# Reading a nanobody interface, one mutant at a time

The starting design is a 119-residue nanobody (VHH), modelled against a phage tail assembly protein from Rhodobacterales, possibly a single domain of it.

Target sequence: MNDLPDFITEGEDGSLIVTLARGIDVDGAKRTSLTLREPAVSDMMAAEKAAKGHSAMSEVILLANLADVAPTIIQNARMRDYGRLQAALGFMNG

Starting nanobody: QVQLQESGGGLVQPGGSLRLSCAASGFTVGDSVMYWVRQAPEKGLEWVSTITSYAGYTYYKDSVKGRFTVSRDNAKNTLYLQMNSLKPEDAAQYYCARFSWSLFRTEYRGQGTQVTVSS

Computed backbone of the complex, before any changes:
């Protein structure tokens, strides 16, 4: 799938940099972007196991692992920013 | 089993309008991130639009912003693309897709629907 939304930039190693609309608090600082690393099969397996079959929680946990933040950071995101992270999933393996 | 069926394409003049439909079964469109993509002859798949699973935020490639509108009807389990002010460069085979967790990729299950814009 060619072309990217204007809030997504490709990184050098298969990562995607997602620009946030409102930003997310991480360790007391407002982050205006998150970098989602290229996922491995083990990332999917870990997220599914941790979510115990809940698909919405699997998504949150996967995004958190790829962004190297705690799942609660993703859970506290404003819905506009979560939507951007969701959209990014469709561009991650290409 | 997941199925997607695109319809609503056709031949229009520049400046015309079409509404594409994507009837889905095997999953609920409102619970998935949904994508519209298109492919012109001898070109790769091009992203057109996205609608998210929660609040239904919408995103568009720059060249269609303001002209195209993605939407869904969860009761009919159908995704739509309203295309206005069509241009010759919009001519393509249009597909809908969903993000698949089991495959960790976008899934293209339909045959697509052709949009042709006569010059």
């Amino acid at each position: 799938m060619n072309d990217l939304p204007d809030f997504i930039t490709e990184g050098e190693d298969g990562s995607l940099i997602v620009t946030l609309a409102r930003g997310i608090d991480v360790d007391g600082a407002k982050r205006t972007s998150l970098t989602l690393r290229e996922p491995a099969v083990s990332d999917m397996m870990a997220a599914e196991k941790a979510a115990k079959g809940h698909s919405a929680m699997s998504e949150v946990i996967l995004l958190a692992n790829l962004a190297d933040v705690a799942p609660t950071i993703i859970q506290n995101a404003r819905m506009r920013d979560y939507g951007r992270l969701q959209a990014a999933l469709g561009f991650m393996n290409g | 089993q997941v199925q997607l069926q695109e319809s609503g394409g056709g031949l229009v003049q520049p400046g015309g309008s079409l509404r594409l439909s994507c009837a889905a079964s095997g999953f609920t469109v409102g619970d998935s991130v949904m994508y519209w993509v298109r492919q012109a002859p001898e070109k790769g798949l091009e992203w057109v639009s996205t609608i998210t699973s929660y609040a239904g935020y919408t995103y568009y490639k720059d060249s269609v912003k303001g002209r195209f509108t993605v939407s869904r009807d969860n009761a009919k389990n159908t995704l739509y693309l309203q295309m206005n002010s069509l241009k010759p460069e919009d001519a393509a085979q249009y597909y809908c897709a969903r993000f698949s967790w089991s495959l960790f990729r976008t899934e293209y299950r339909g045959q697509g629907t052709q949009v042709t814009v006569s010059s």

Numbering runs sequentially along each chain, not by an antibody scheme. The binder's CDR3 lies on a largely hydrophobic patch formed by target Pro39, Met44, Leu62, Leu89 and Met92. CDR1 and CDR2 follow the target helix from Met79 to Phe91, while the framework, around binder Trp47, holds the target's N-terminal loop.

All structures and binding changes here are computed, not measured. Each mutation is made in the binder, and each mutant is compared with the template, the best design so far.

## 1. Positions 57 and 104

Q: Binder Tyr57 rests on target Met79 and Arg80, and binder Phe104 covers the hydrophobic patch. What do p.Tyr57Asn and p.Phe104Met do together?

A: They are predicted to weaken binding. No reliable pose emerges, so the new contacts are unknown. Losing either ring could cost packing.

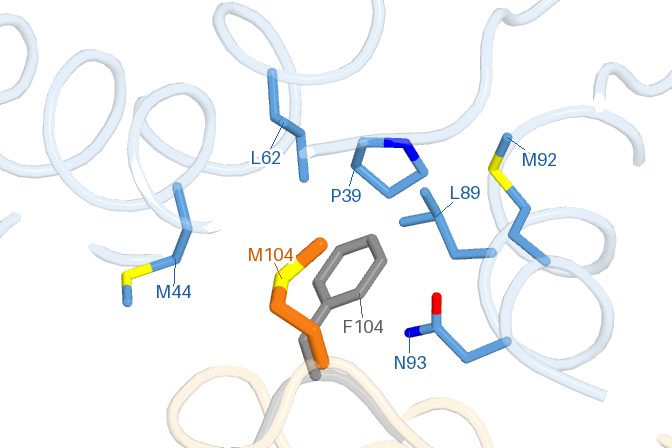
The p.Phe104Met site, with the old side chain gray, the new one orange and target residues, including Met44 and Leu62, blue. These views use one predicted model apiece and draw its polar contacts as dashes; the text goes by what most predictions agree on, which may be fewer bonds.

## 2. Positions 50 and 104

Q: Binder Thr50 only grazes target Ala87, while binder Phe104 sits on the patch and donates or accepts a backbone hydrogen bond with target Asn93. How do p.Thr50Ser and p.Phe104Ile fare?

A: The calculation strongly disfavors them and leaves the pose uncertain. A β-branched side chain may fit the patch poorly, though serine could share the blame.

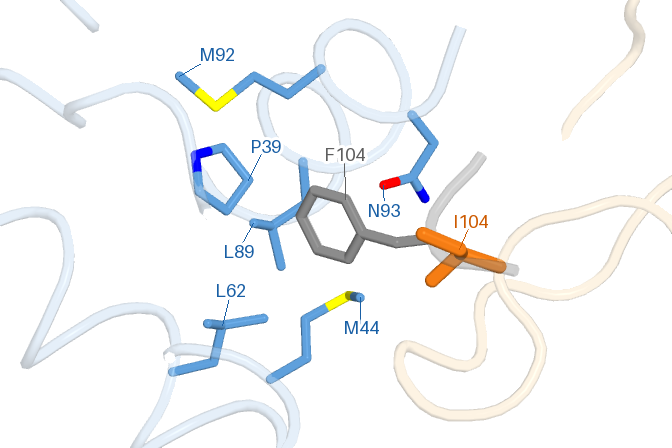
The p.Phe104Ile site among target Pro39, Met44, Leu62 and Leu89.

## 3. Positions 54 and 104

Q: Binder Tyr54 has no consistent partner, unlike binder Phe104 on its patch. What follows from p.Tyr54Val with p.Phe104Thr?

A: This mutant underperforms badly in silico and cannot be placed reliably. Small, polar threonine seems a poor match for leucines and methionines, but its effect is not isolated.

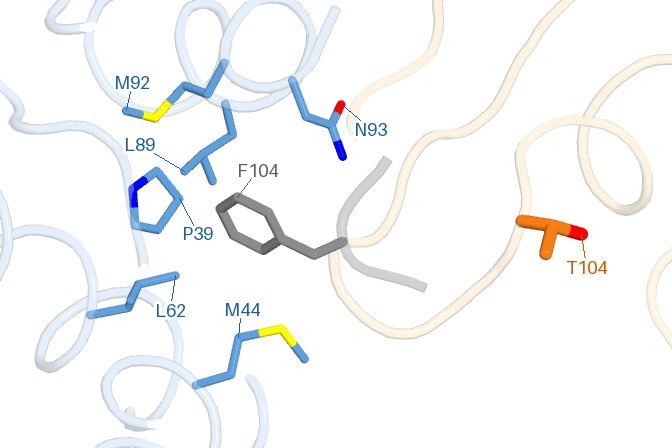
The p.Phe104Thr site, laid onto the template's pose, near target Leu62, Leu89 and Met92.

## 4. Position 59

Q: Binder Tyr59 lies against target Phe7, Gly83, Arg84 and Ala87, and hydrogen-bonds to the Arg84 backbone. What does p.Tyr59Gln do?

A: It is predicted to be strongly deleterious, with no dependable pose. Glycine and alanine leave a shallow helix face, which a flat ring probably covers better than a flexible amide.

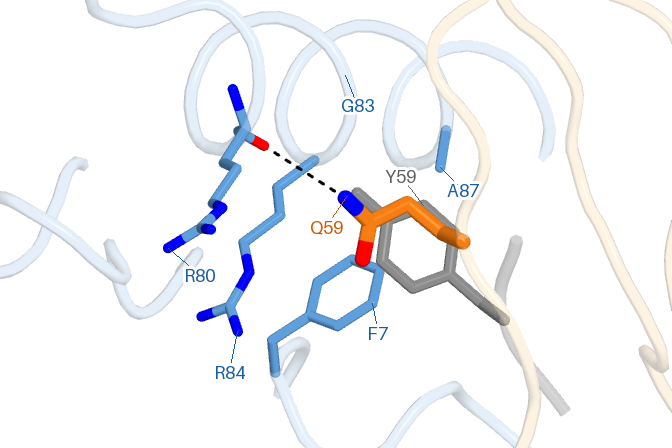
The p.Tyr59Gln site beside target Phe7, Gly83, Arg84 and Ala87.

## 5. Position 105

Q: Binder Arg105 just brushes target Asn93. What comes of p.Arg105Ile?

A: The mutation is computed to be unfavorable. The pose is unresolved, and so slight an original contact does not explain the loss.

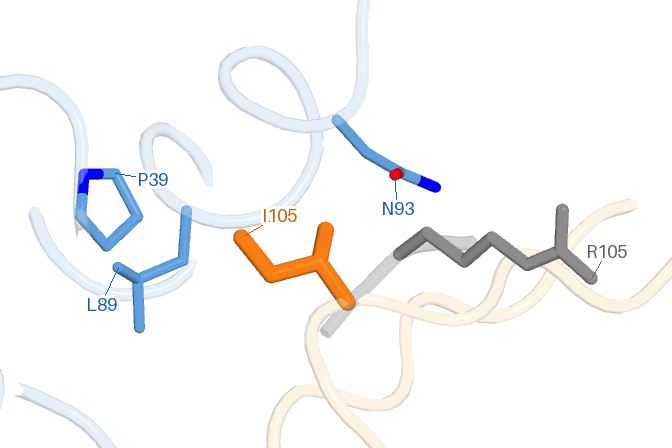
The p.Arg105Ile site with target Pro39, Leu89 and Asn93.

## 6. Positions 35 and 55

Q: Binder Tyr35 touches target Met1, Gly90 and Phe91 and hydrogen-bonds to the target backbone at Ala87 and Gly90. Binder Ala55 hardly reaches target Met79. What about p.Tyr35Val with p.Ala55Leu?

A: The pair is predicted to weaken binding, and gives no trustworthy pose. Valine cannot supply tyrosine's side-chain hydrogen bonds, a plausible cause, although the bulkier leucine may also matter.

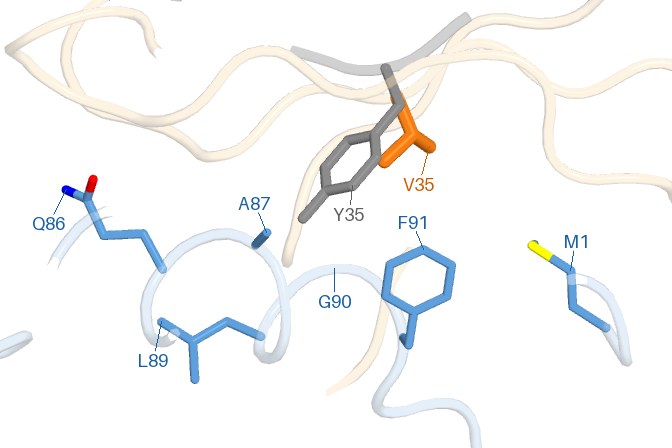
The p.Tyr35Val site facing target Met1, Ala87, Gly90 and Phe91.

## 7. Position 108

Q: Binder Tyr108 makes glancing contact with target Met1. How does p.Tyr108Asp compare?

A: It is heavily disfavored by the calculation, and its placement is uncertain. The contacts offer little explanation; perhaps trading a ring for a charge unsettles the base of CDR3.

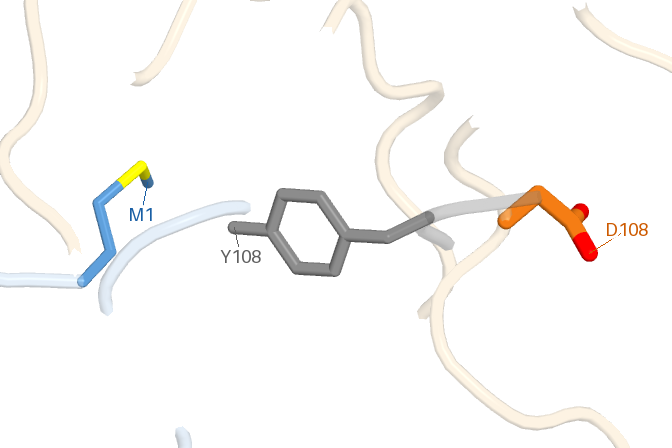
The p.Tyr108Asp site, laid onto the template's pose, near target Met1.

## 8. Position 50

Q: Binder Thr50 is at the edge of contact with target Ala87. What happens with p.Thr50Ile?

A: It is predicted to be neutral, so the starting design remains the template. Ile50 meets target Ala87 and Phe91, while binder Trp47 trades a hydrogen bond to the target's Asn2 backbone for one to the Asp3 backbone. That rearrangement may offset the added packing.

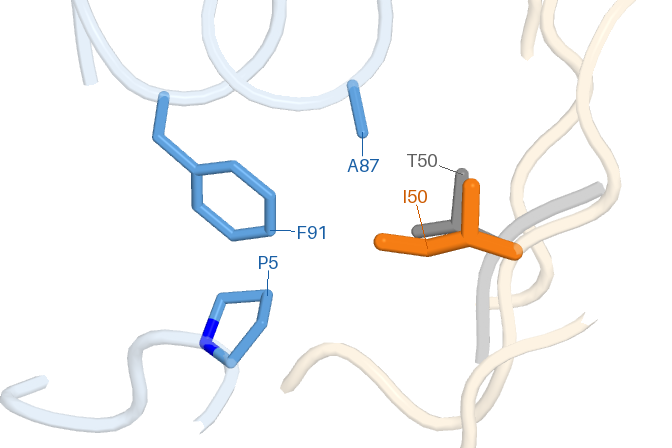
The p.Thr50Ile site with target Pro5, Ala87 and Phe91.

## 9. Positions 101 and 104

Q: Binder Trp101 leans on target Glu59, Leu62 and Leu89, sharing the patch with binder Phe104. What do p.Trp101Phe and p.Phe104Arg bring?

A: The mutant underperforms in silico and has no settled pose. Burying arginine's charge among nonpolar residues is a likely cost, but this pair cannot separate the two mutations.

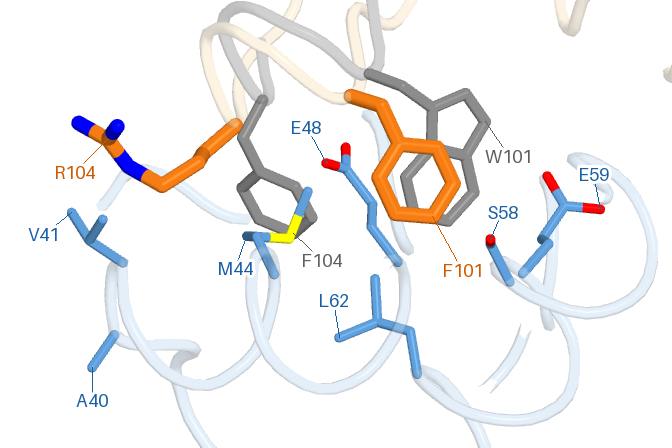
The p.Trp101Phe and p.Phe104Arg sites near target Met44, Glu48, Glu59 and Leu62.

## 10. Positions 33 and 59

Q: Binder Val33 touches target Gln86, and binder Tyr59 covers the target helix around Gly83. What results from p.Val33Ile with p.Tyr59His?

A: The combination is computed to be highly unfavorable, and its contacts cannot be assigned. Given the glutamine result, suspicion falls on position 59, where histidine lacks tyrosine's reach.

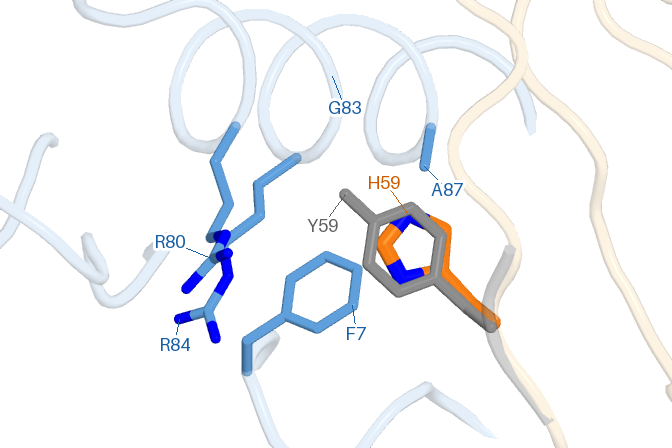
The p.Tyr59His site against target Phe7, Gly83, Arg84 and Ala87.

## 11. Positions 33 and 106

Q: Binder Val33 contacts target Gln86, and binder Thr106 sits over target Gly90. What if p.Val33Ile comes with p.Thr106Leu?

A: They are predicted to strengthen binding greatly, and both enter the template. Ile33 stays on target Gln86. Leu106 keeps target Gly90 and reaches target Met1, which binder Tyr35 releases. The longer nonpolar side chain plausibly bridges the target's helix and N-terminus, although neither mutation is tested alone.

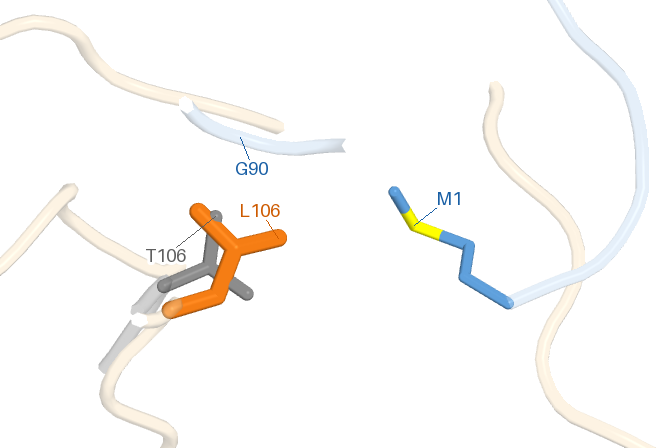
The p.Thr106Leu site with target Met1 and Gly90.

## 12. Positions 57 and 104

Q: Binder Tyr57 still rests on target Met79 and Arg80. Binder Phe104 now touches target Pro39, Leu62, Leu89 and Met92, its backbone hydrogen-bonded to target Asn93. How do p.Tyr57Phe and p.Phe104Leu fare?

A: The calculation favors them, and both are carried forward. Phe57 keeps the same partners, suggesting that the hydroxyl is dispensable. Leu104 settles on target Pro39 and Met44 and gives up the other contacts, while binder Lys61 gains packing against target Asp3. Leucine's shape may suit this corner better than the earlier replacements, but the gain belongs to the pair.

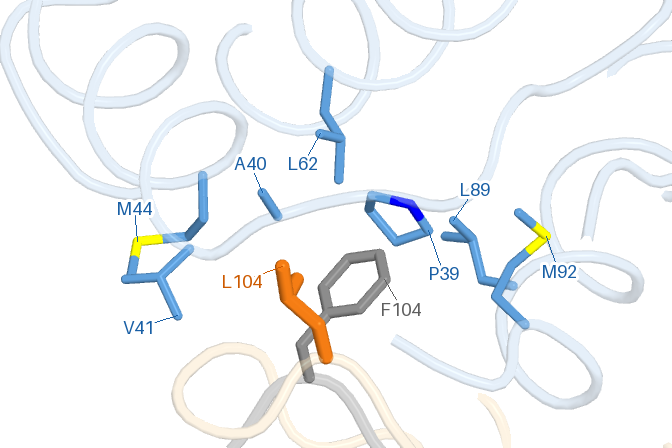
The p.Phe104Leu site among target Pro39, Met44, Leu62 and Leu89.

## 13. Positions 99 and 101

Q: Binder Phe99 touches target Leu89. Binder Trp101 now spans target Met44, His54, Ser58, Glu59 and Leu62, with a hydrogen bond to His54. What do p.Phe99Val and p.Trp101Tyr do?

A: They are predicted to be deleterious. Val99 retains target Leu89, and Tyr101 meets target Met44, Glu59 and Leu89, hydrogen-bonding to Glu59. That bond may not repay the loss of nonpolar bulk.

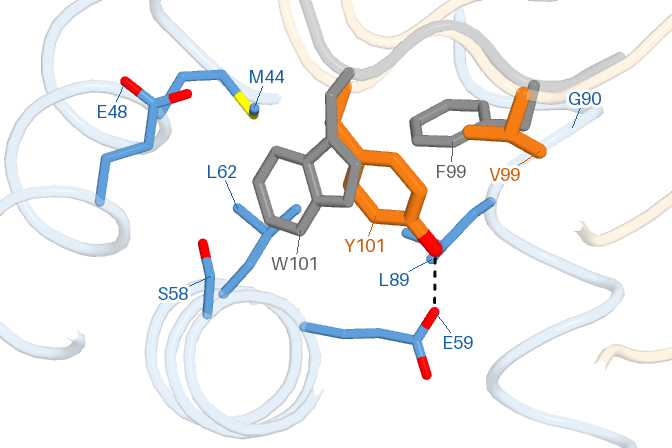
The p.Trp101Tyr and p.Phe99Val sites with target Met44, Glu59 and Leu89.

## 14. Position 53

Q: Binder Ser53 hydrogen-bonds to target Gln86. What is the effect of p.Ser53Tyr?

A: In silico it roughly ties with the template and is not kept. Tyr53 instead touches and hydrogen-bonds to target Glu59. Binder Tyr54 gains target Tyr82, and binder Trp101 gains target Ala47. These additions may simply balance the lost bond.

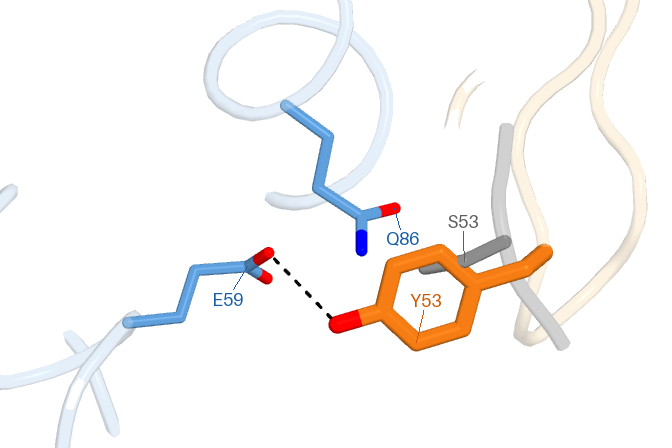
The p.Ser53Tyr site with target Glu59 and Gln86.

## 15. Positions 33 and 99

Q: Binder Ile33 lies against target Gln86, and binder Phe99 against target Leu89. What follows from p.Ile33Asn with p.Phe99Met?

A: The pair is predicted to weaken binding sharply. Asn33 leaves target Gln86 to hydrogen-bond with target Glu59, Met99 keeps target Leu89, and binder Trp101 loses its packing against target His54. Polar groups must shed water to pair up, so the new bond may be worth less than the packing surrendered.

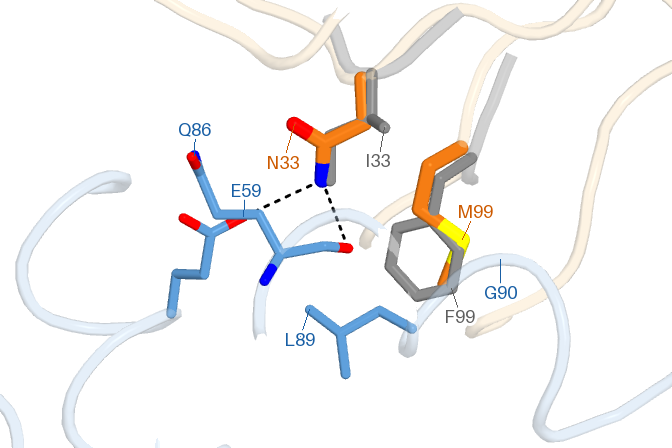
The p.Ile33Asn and p.Phe99Met sites near target Glu59, Gln86 and Leu89.

## 16. Position 101

Q: Binder Trp101 reaches target Met44, Ser58, Glu59 and Leu62 and hydrogen-bonds to target His54. What does p.Trp101Phe do alone?

A: It outperforms the template in silico and is retained. Phe101 keeps only target Glu59 and Leu62, but binder Ser53 gains a hydrogen bond to that glutamate, and binder Phe99 reaches that leucine. The smaller ring may let its neighbors seat more closely. This also points to arginine as the problem in mutant 9, although the template there differs.

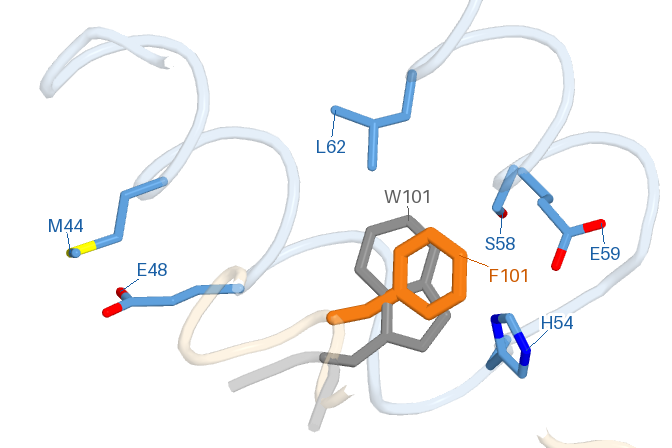
The p.Trp101Phe site among target Met44, His54, Glu59 and Leu62.

## 17. Positions 102 and 106

Q: Binder Ser102 skims target Met44, and binder Leu106 contacts target Met1 and Gly90. How do p.Ser102Leu and p.Leu106Phe compare?

A: They are computed to be very unfavorable, with no reliable pose. Both add bulk, so crowding at either site is possible.

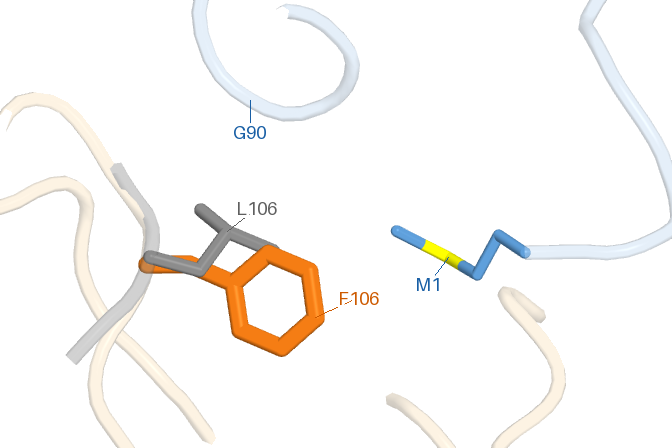
The p.Leu106Phe site beside target Met1 and Gly90.

## 18. Positions 57 and 101

Q: Binder Phe57 rests on target Met79 and Arg80, and binder Phe101 on target Glu59 and Leu62. What comes of p.Phe57Leu with p.Phe101Met?

A: The pair is predicted to be neutral, and the template stands. Leu57 only grazes target Met79, Arg80 and Gly83, Met101 meets target Ser58 and Leu62, and binder Trp47 loses its packing on target Asp3. Both sites may tolerate nonaromatic hydrophobic residues, or opposing effects may cancel.

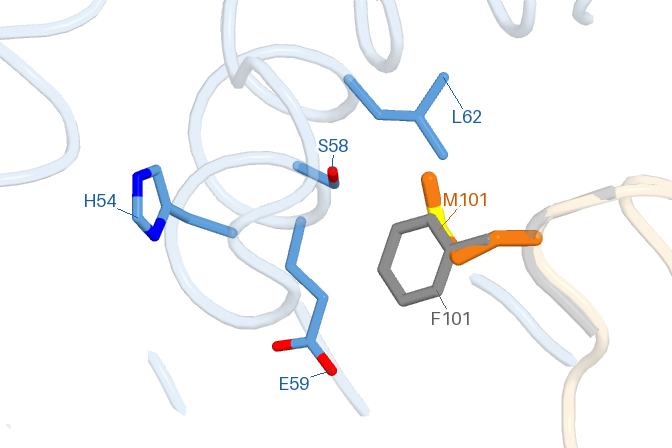
The p.Phe101Met site with target His54, Ser58, Glu59 and Leu62.

## The best design and what the target wants

The best design is mutant 16, which carries p.Val33Ile, p.Tyr57Phe, p.Trp101Phe, p.Phe104Leu and p.Thr106Leu. It far outperforms the starting design in silico, and its interface is modelled with confidence.

Final nanobody: QVQLQESGGGLVQPGGSLRLSCAASGFTVGDSIMYWVRQAPEKGLEWVSTITSYAGFTYYKDSVKGRFTVSRDNAKNTLYLQMNSLKPEDAAQYYCARFSFSLLRLEYRGQGTQVTVSS

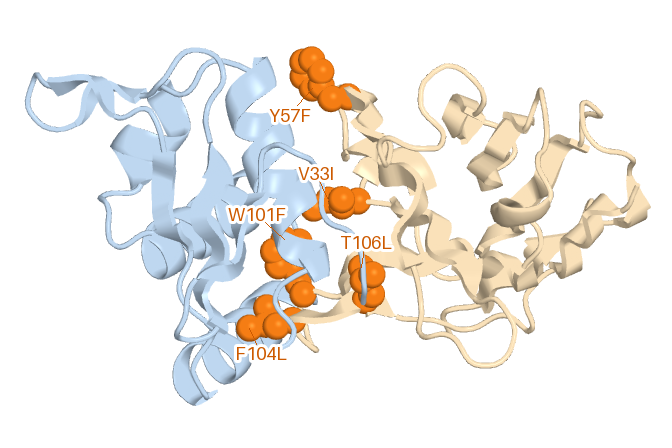
The whole final complex, with the target pale blue, the binder pale orange and side chains that differ from the start as orange spheres.

Along the target helix from Met79 to Phe91, the predictions favor tyrosine at binder position 59 and, less certainly, at 35, each combining a flat ring with hydrogen bonding to the target backbone. Binder Ile33 and Phe57 add nonpolar packing. The target's N-terminal loop is held by binder Trp47 and by salt bridges from binder Lys61 and Lys65, none of which is varied here.

In the binder's CDR3, the predictions favor hydrophobic side chains of moderate size: phenylalanine at 99 and 101, and leucine at 104 and 106. Of these, only the preference for phenylalanine over tryptophan at 101 is isolated by a single mutation.

The calculations argue against replacing binder Tyr59, and against p.Arg105Ile and p.Tyr108Asp, even though those two sites scarcely meet the target. Paired mutations also caution against polar, charged or β-branched residues or methionine at 104, asparagine at 33, losing the ring at 99, and extra bulk at 102 and 106. New contacts alone do not assure a predicted gain: the favored designs fit nonpolar side chains to the available space while keeping the tyrosine hydrogen bonds.